# Substitutions in a minibinder against alanine acetyltransferase

The target is an alanine acetyltransferase from the Terrabacteria group.

Target sequence: MLMQGQAVYTRILLHSDAEALWRLKTENRGFFQPFEPVQDEASYTREAVKEYISHSLAEQEQGGSFSFGIFTPDDELIGRVRLSCIVRGAWQNANLGYMLAERWNGRGLMTEAVGLTLKFAFEHANLHRVQAGIMPHNLGSQRVAEKNGMRFEGLAERYLRIAGVWEDHRIYAITAEEWRERRSAAG

Starting minibinder: MSEEERKKELKEEIADLAEDIEIVYRMIFREYRNDPDMREALEILEKEVLKITKGLYEIIEEL

Structure prediction before any mutation:
């Protein structure tokens, strides 16, 4: 599940990544908090991070999610990208979520990481559709989705509880057919 | 040493082994991730590392 890019690579988070993930979460807490579900203080411990990784690996084995780290060529963990709520059968859909450490923003790294994750989703995970819910004021994440060919489908009112409030989200999506057309057009 | 102390020590040794296996995998990956001839071998190794570490952590849960 390794996806090699030009400036970053992605791979599944492992138990040995717990310390790096803990640092990513704690050092960027203020930057991430406005864009994520409510987190209590217990969630910022090393033990909670170890539990998160163990749970993510168990879900991945069952095909319910894929939790990737975003890494520099020097193996620094700088962000996360996740496919979750995977439903098979007639839907074949995953939800996409992503975040990057504040100091690494503005360099095209998240756009590349999301592109690698979409390639995994359609070529390796055999999904039909990937969607992302993005808050209206999160212009950076919306641009990342658009640059990867995800279409705006509508406003989902009070879609998720973020930082204690049920927030509207803009729904972006891309299908396997659209992804293959983009890949063919790019050459 | 009590049975509880022996179990705790065994759990710690199993967790250390699981992390060491992952660390060695990451070292191999770092060395060969840009080598197209090694791509299939790295994918196989990833799968096997995930299987064995899962088994080790399942043993920890039973103890």
């Amino acid at each position: 599940m390794l996806m090699q890019g030009q400036a970053v690579y992605t791979r599944i988070l492992l138990h040995s990544d717990a310390e790096a993930l803990w640092r990513l979460k704690t050092e960027n807490r203020g930057f991430f908090q406005p864009f994520e579900p409510v987190q209590d203080e217990a969630s910022y411990t090393r033990e909670a991070v170890k539990e998160y990784i163990s749970h993510s690996l168990a879900e991945q084995e069952q095909g319910g999610s894929f939790s990737f780290g975003i890494f520099t060529p020097d193996d620094e963990l700088i962000g996360r990208v996740r496919l979750s709520c995977i439903v098979r059968g007639a839907w074949q859909n995953a939800n996409l979520g992503y975040m990057l450490a504040e100091r690494w923003n503005g360099r095209g790294l998240m756009t590349e990481a999301v592109g690698l994750t979409l390639k995994f989703a359609f070529e390796h995970a055999n999904l039909h559709r990937v969607q992302a819910g993005i808050m209206p004021h999160n212009l950076g994440s919306q641009r990342v989705a658009e640059k990867n060919g995800m279409r705006f489908e509508g406003l989902a009112e009070r879609y998720l509880r973020i930082a204690g409030v049920w927030e509207d989200h803009r729904i972006y999506a891309i299908t396997a057919e659209e992804w293959r057309e983009r890949r063919s057009a790019a050459g | 040493m009590s049975e509880e102390e022996r179990k705790k020590e065994l759990k710690e040794e199993i967790a250390d082994l699981a992390e060491d296996i992952e660390i060695v995998y990451r070292m191999i990956f770092r060395e060969y991730r840009n080598d197209p001839d090694m791509r299939e071998a790295l994918e196989i190794l990833e799968k096997e590392v995930l299987k064995i570490t899962k088994g080790l952590y399942e043993i920890i849960e039973e103890l």

Every structure and every effect on binding described here is computed, and none is measured by experiment.

## Asn34 to Lys, Glu46 to Tyr and Tyr57 to Asn

In the starting design, which is the first reference, Asn34 grazes the target's Gln4, Glu46 touches Met1 and hydrogen-bonds to its backbone, and Tyr57 rests against His15. Replacing them with Lys, Tyr and Asn is predicted to be harmful. The mutant cannot be placed reliably on the target, so its contacts are unknown and no single substitution can be blamed.

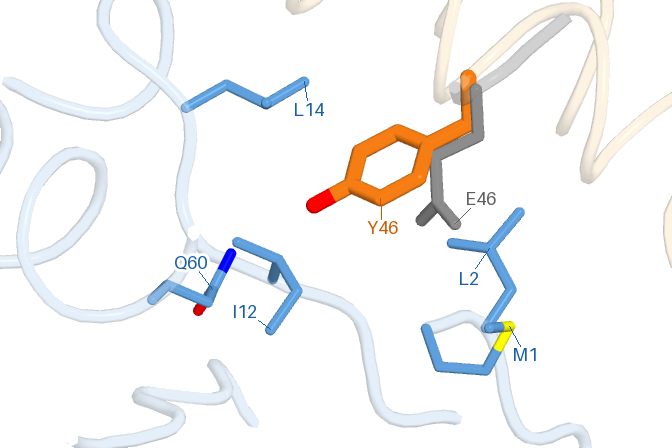
Glu46 to Tyr near the target's Met1, Leu2 and Leu14, with the old side chain gray, the new one orange and target residues blue. Throughout, dashed lines are the polar contacts of just the one model drawn; only those that persist from model to model count as bonds in the text.

## Glu46 to Asn

Here only Glu46, the binder's link to the target's Met1 backbone, changes. The modelled interaction gets weaker, and the binding geometry becomes uncertain. Asparagine is shorter and uncharged, and may be unable to reproduce the hydrogen bond.

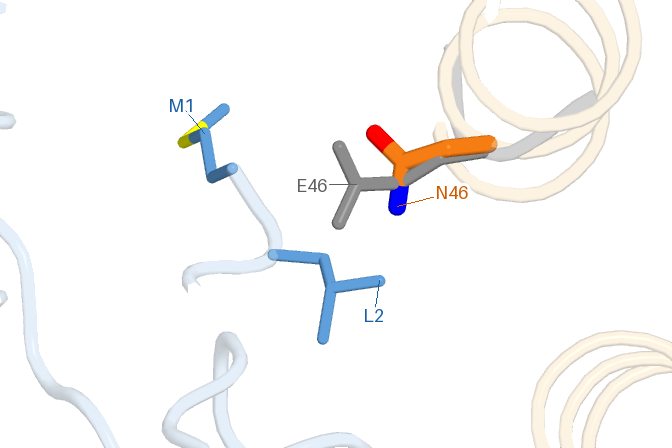
Glu46 to Asn, overlaid on the reference pose beside the target's Met1 and Leu2.

## Tyr25 to Val, Phe29 to Ile and Glu46 to Val

The binder's Tyr25 lies against the target's Leu14, Phe29 against Leu2 and Tyr9, and Glu46 against Met1. Introducing three branched aliphatic residues is predicted to be harmless but brings no gain, so the reference stays. Val25 has no lasting contact, Ile29 keeps only Leu2, and Val46 just brushes Met1. Compensation may come from the binder's Leu42, which now meets Leu2, and Glu43, which hydrogen-bonds to the Met1 backbone.

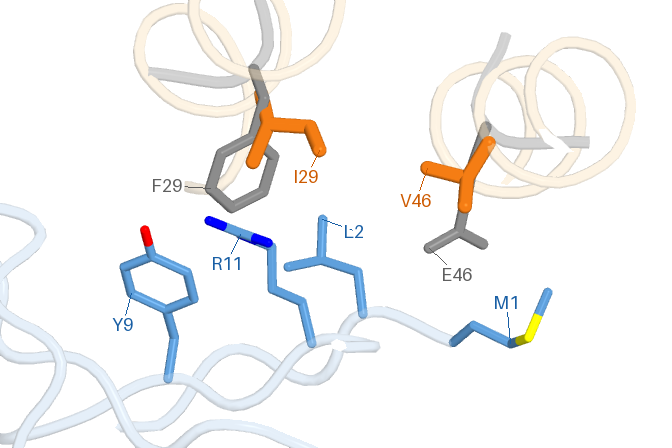
Phe29 to Ile and Glu46 to Val, with the target's Met1, Leu2 and Tyr9.

## Arg33 to Lys, Leu50 to Glu and Gly55 to Ala

Arg33, in the binder's loop, touches the target's Gln4, Tyr9 and Pro73, hydrogen-bonds to the Pro73 backbone and forms a salt bridge with Asp75. Leu50 skims Met1, Leu14, Leu57 and Gln60, while Gly55 has no regular partner. The result is a predicted loss, with no dependable model of the complex. Lysine may fail to replace arginine's branched hydrogen bonding, or Glu50 may be ill suited to its largely nonpolar surroundings.

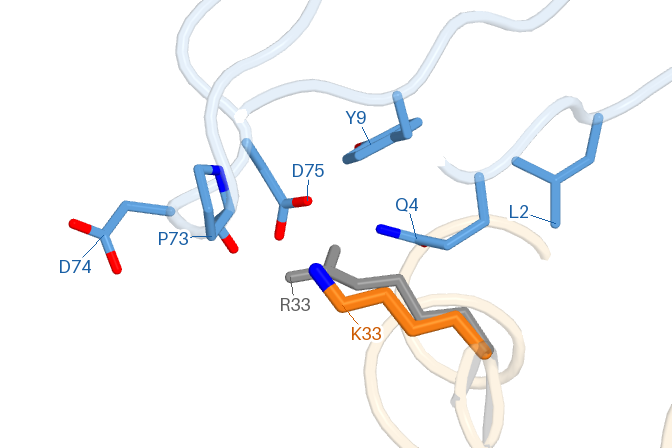
Arg33 to Lys, overlaid on the reference pose near the target's Tyr9, Pro73 and Asp75.

## Glu46 to Asp

This substitution keeps the charge of the binder residue that bonds to the target's Met1 backbone but removes a methylene group. It is predicted to weaken binding and leaves the pose in doubt. Charge alone is evidently insufficient, and reach may matter. The still shorter valine is tolerated, but in a mutant where Glu43 supplies the backbone bond.

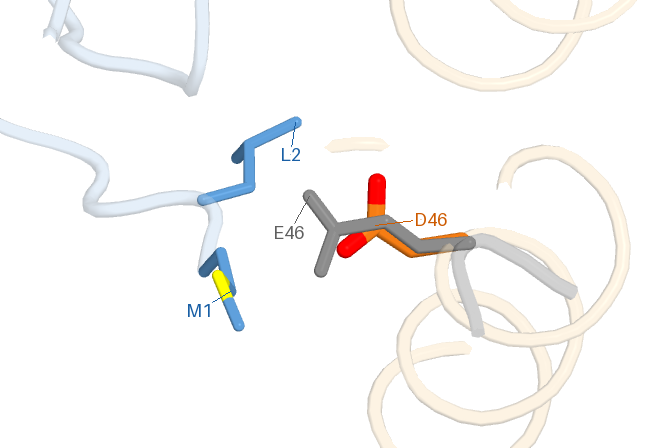
Glu46 to Asp beside the target's Met1 and Leu2.

## Glu22 to Ile

Glu22, on the binder's first helix, sits against the target's Leu14, His15 and Ser16, and hydrogen-bonds to both backbone and side chain of the latter two. Isoleucine is predicted to diminish binding, and no trustworthy pose emerges. A hydrocarbon side chain cannot accept hydrogen bonds, which probably explains the loss.

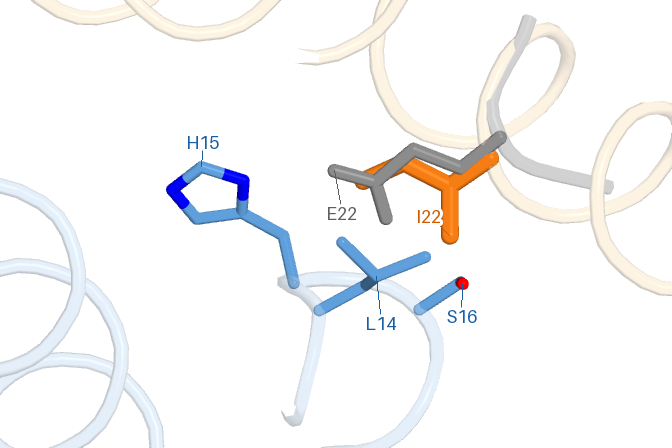
Glu22 to Ile, overlaid on the reference pose at the target's Leu14, His15 and Ser16.

## Glu22 to Asp, Leu50 to His and Tyr57 to Arg

This mutant alters Glu22 and Tyr57, which both contact the target's His15, along with the lightly engaged Leu50. The combination is predicted to be harmful, and its placement is unresolved. Aspartate may fall short of glutamate's hydrogen-bond partners, although the other substitutions could equally be responsible.

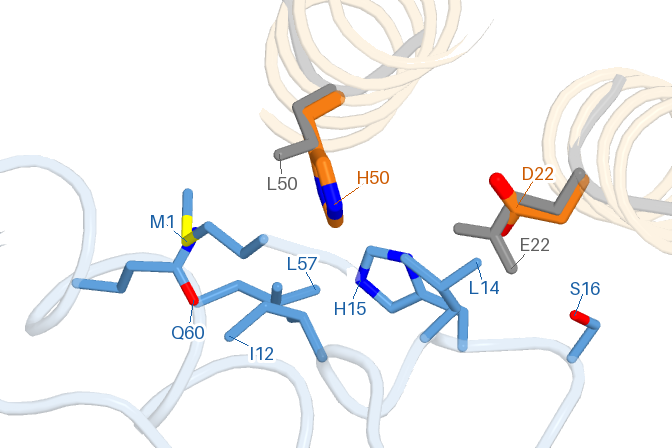
Glu22 to Asp and Leu50 to His, overlaid on the reference pose near the target's Leu14, His15, Ser16 and Leu57.

## Phe29 to His, Lys54 to Phe and Tyr57 to Glu

In the reference, Phe29 covers the target's Leu2 and Tyr9, Lys54 forms a salt bridge with Glu61, and Tyr57 adjoins His15. With all three replaced, the modelled interaction gets weaker and has no well-defined arrangement. Phe54 cannot form the salt bridge and Glu57 lacks a ring to set against His15, but their effects cannot be separated from that of His29.

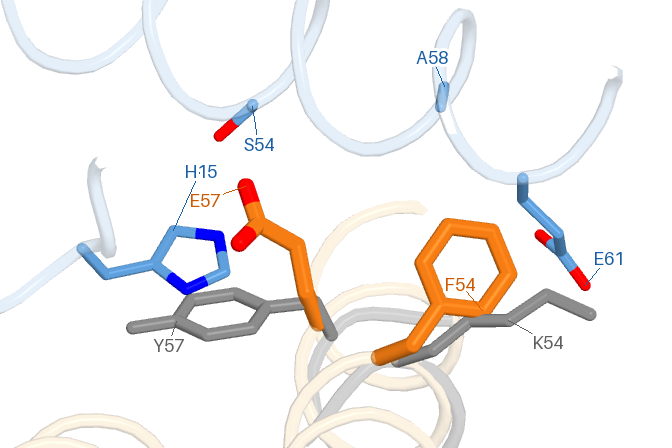
Lys54 to Phe and Tyr57 to Glu, overlaid on the reference pose near the target's His15 and Glu61.

## Glu22 to Arg, Arg26 to Tyr and Lys54 to Tyr

The binder's Glu22 and Arg26 both hydrogen-bond to the target's Ser16, with Arg26 also lying against the like-charged Arg11, while Lys54 pairs with Glu61. Changing all three is predicted to weaken binding. Without a credible pose the cause is uncertain, though putting a hydrogen-bond donor in place of the acceptor at position 22 is a plausible contributor.

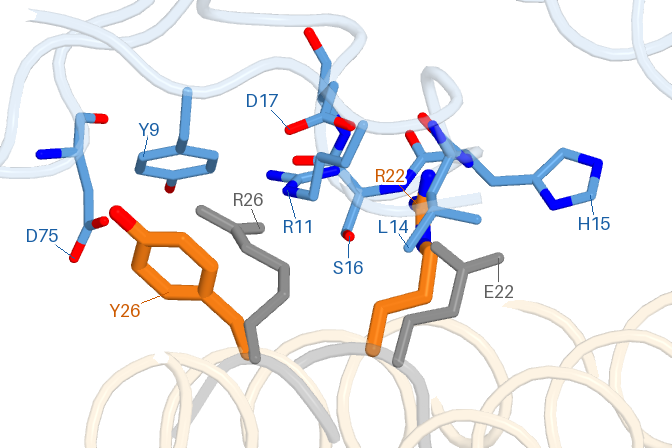
Glu22 to Arg and Arg26 to Tyr, overlaid on the reference pose near the target's Arg11, His15 and Ser16.

## Phe29 to Gln

The binder's Phe29, which contacts the target's Leu2 and Tyr9, becomes a flexible polar residue. The predicted effect is neutral, and the reference is retained. Gln29 keeps only Leu2. Nearby, Arg26 trades its bond to the Ser16 backbone for a salt bridge with Asp17, and Arg33 leaves Pro73 for Leu2. An aromatic ring appears dispensable at position 29.

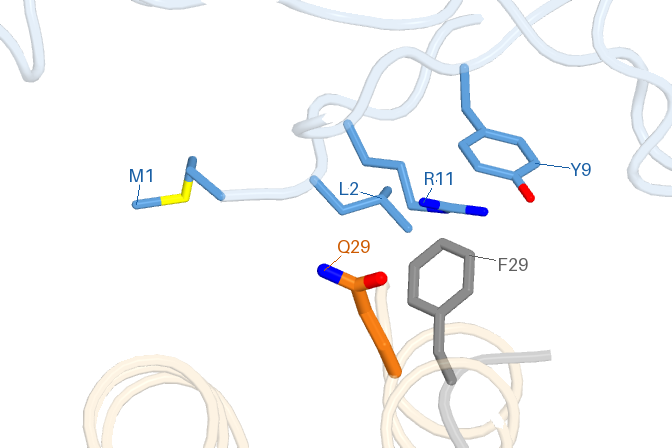
Phe29 to Gln, with the target's Leu2, Tyr9 and Arg11.

## Tyr57 to His

Tyr57, on the binder's second helix, leans on the target's His15. Exchanging it for histidine gives a predicted loss, and the mutant does not settle convincingly on the target. The smaller, more polar ring may cover His15 less well, suggesting that this modest contact matters.

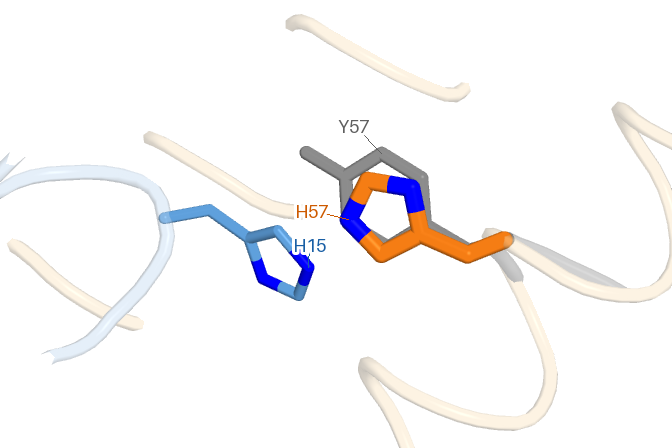
Tyr57 to His, overlaid on the reference pose next to the target's His15.

## Ile23 to Arg, Arg26 to Gln and Tyr57 to Glu

The binder's Ile23 only grazes the target's Ser16, Arg26 hydrogen-bonds to it, and Tyr57 contacts His15. Together the substitutions are predicted to diminish binding, and no reliable contacts can be assigned. Losing Tyr57 might suffice, given the histidine result, so little can be concluded about the other two positions.

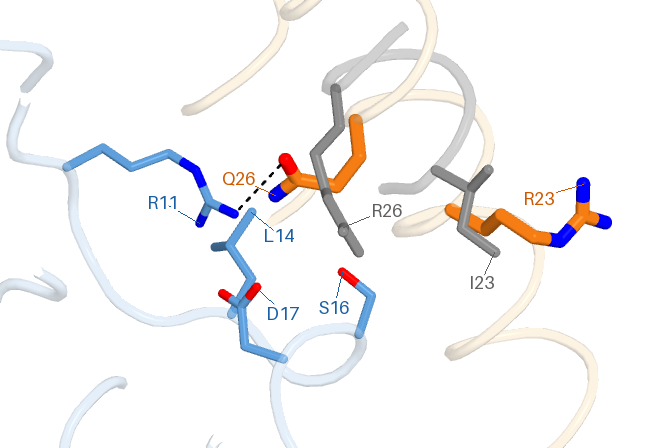
Arg26 to Gln and Ile23 to Arg near the target's Arg11, Ser16 and Asp17.

## Arg33 to Tyr

This mutant changes only the binder's loop arginine, which engages the target's Gln4, Tyr9, Pro73 and Asp75. Tyrosine is predicted to be harmful, and the position of the binder becomes unclear. The ring offers surface for packing but no charge for Asp75, and it probably cannot follow arginine's path to the Pro73 backbone.

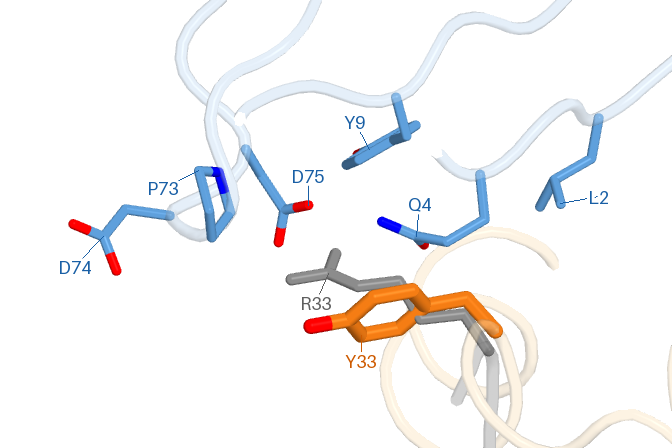
Arg33 to Tyr among the target's Gln4, Tyr9, Pro73 and Asp75.

## Phe29 to Trp, Arg30 to Gln and Leu50 to Ala

Phe29 lies on the target's Leu2 and Tyr9, Arg30 forms a salt bridge with Asp75, and Leu50 makes only glancing contacts. The modelled interaction of this mutant is weaker, and its geometry is doubtful. Crowding by tryptophan, loss of the salt bridge and reduced packing at position 50 are all possible causes.

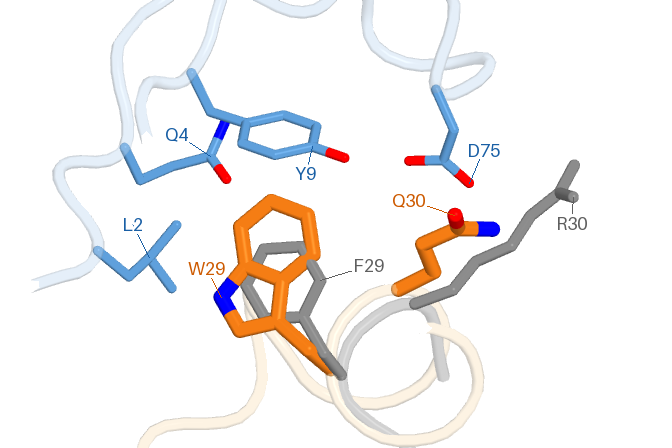
Phe29 to Trp and Arg30 to Gln, overlaid on the reference pose near the target's Leu2, Tyr9 and Asp75.

## Arg26 to Lys

The binder's Arg26 hydrogen-bonds to the target's Ser16 while lying against the positively charged Arg11. Lysine is predicted to strengthen binding, and this mutant becomes the reference. Lys26 keeps the Ser16 bonds and adds a salt bridge with Asp17, although it remains near Arg11 and the binder's Arg33 loses some contact with Pro73. Its compact amino group may fit better between Ser16 and Asp17, satisfying both at once.

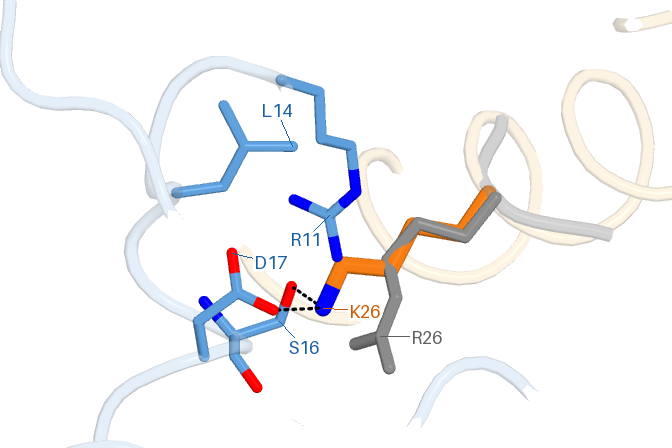
Arg26 to Lys, with the target's Arg11, Ser16 and Asp17.

## Glu19 to Ile, Phe29 to Leu and Lys54 to Val

In the new reference, Glu19 touches the target's Ser16, Phe29 meets Leu2, Tyr9 and Arg11, and Lys54 pairs with Glu61. The three aliphatic replacements bring a large predicted gain, and all are carried forward.

Ile19 contacts both His15 and Ser16, Leu29 keeps only Leu2, and Val54 gives up the salt bridge to nestle against the target's Leu57 and Glu61. The binder's Glu43 also comes to touch Met1. Added nonpolar contact may outweigh an exposed ion pair, whose worth is limited by competition from water, but no substitution can be credited individually.

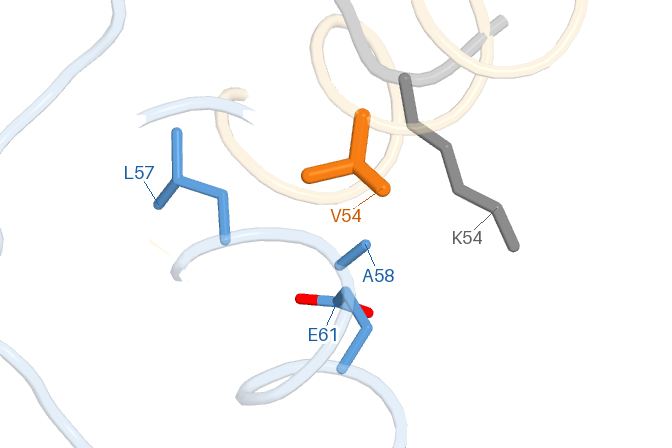
Lys54 to Val, with the target's Leu57, Ala58 and Glu61.

## Arg30 to Lys, Asn34 to Tyr and Val54 to Ala

The reference's Arg30 pairs with the target's Asp75, Asn34 touches Gln4, and Val54 sits against Leu57 and Glu61. This mutant is predicted to weaken binding and is not adopted. Lys30 and Tyr34 preserve their predecessors' contacts, whereas Ala54 loses Leu57 and scarcely reaches Glu61. Reduced packing at position 54 is the likeliest explanation, though it is not tested alone.

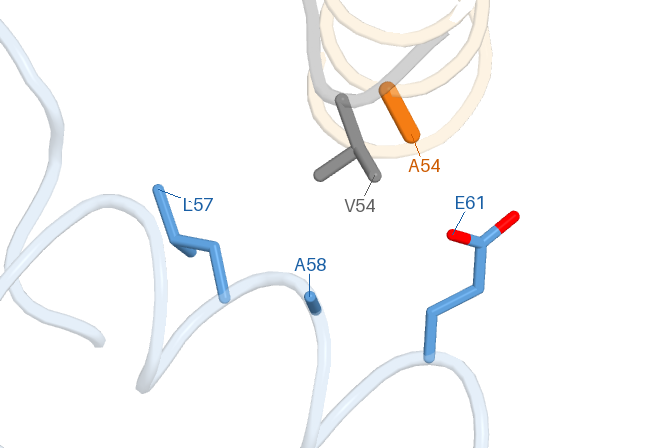
Val54 to Ala, with the target's Leu57, Ala58 and Glu61.

## Lys26 to Arg, Leu29 to Tyr and Arg33 to Lys

Lys26 bonds to the target's Ser16 and Asp17, Leu29 touches Leu2, and Arg33 links Leu2, Gln4, Tyr9, Pro73 and Asp75. Substituting all three produces a large predicted loss, with no believable pose, and the reference stands. The mutant reverses the helpful change at position 26, restores bulk at 29 and removes arginine's branched tip at 33, and any of these may contribute.

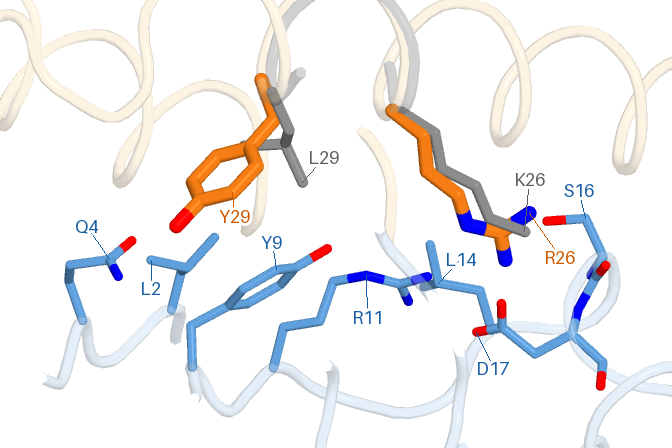
Lys26 to Arg and Leu29 to Tyr, overlaid on the reference pose near the target's Leu2, Tyr9, Ser16 and Asp17.

## The final design and the preferences of the target

The best design combines Glu19 to Ile, Arg26 to Lys, Phe29 to Leu and Lys54 to Val. It is predicted to bind far better than the starting design, and its interface is modelled with confidence.

Final sequence: MSEEERKKELKEEIADLAIDIEIVYKMILREYRNDPDMREALEILEKEVLKITVGLYEIIEEL

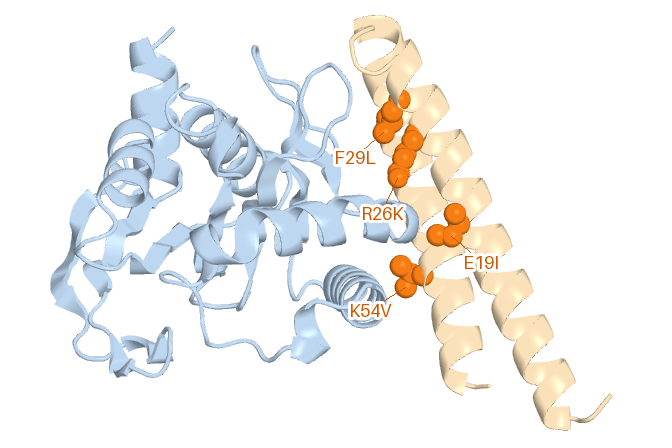
The final complex, with the target pale blue, the binder pale orange and side chains that differ from the start as orange spheres.

The predictions favor a binder with well-matched polar anchors: glutamate at position 22 for the target's His15 and Ser16, lysine at 26 for Ser16 and Asp17, and arginine at 33 for the Pro73 backbone and Asp75, accompanied by a positive charge at 30. On the second helix they favor glutamate at 46 for the Met1 backbone and tyrosine at 57 against His15.

Around these anchors, the favored side chains are aliphatic and of moderate size: isoleucine at 19 by His15 and Ser16, leucine at 29 on Leu2, and valine at 54 against the target's Leu57 and Glu61, although their benefit is seen only jointly. Positions 25 and 29 appear able to do without a ring.

The clearest substitutions to avoid are isoleucine at 22, tyrosine at 33, asparagine or aspartate at 46 and histidine at 57, each predicted to be harmful alone. Evidence from combined mutants also cautions against lysine at 33, larger rings at 29 and shrinking position 54 to alanine.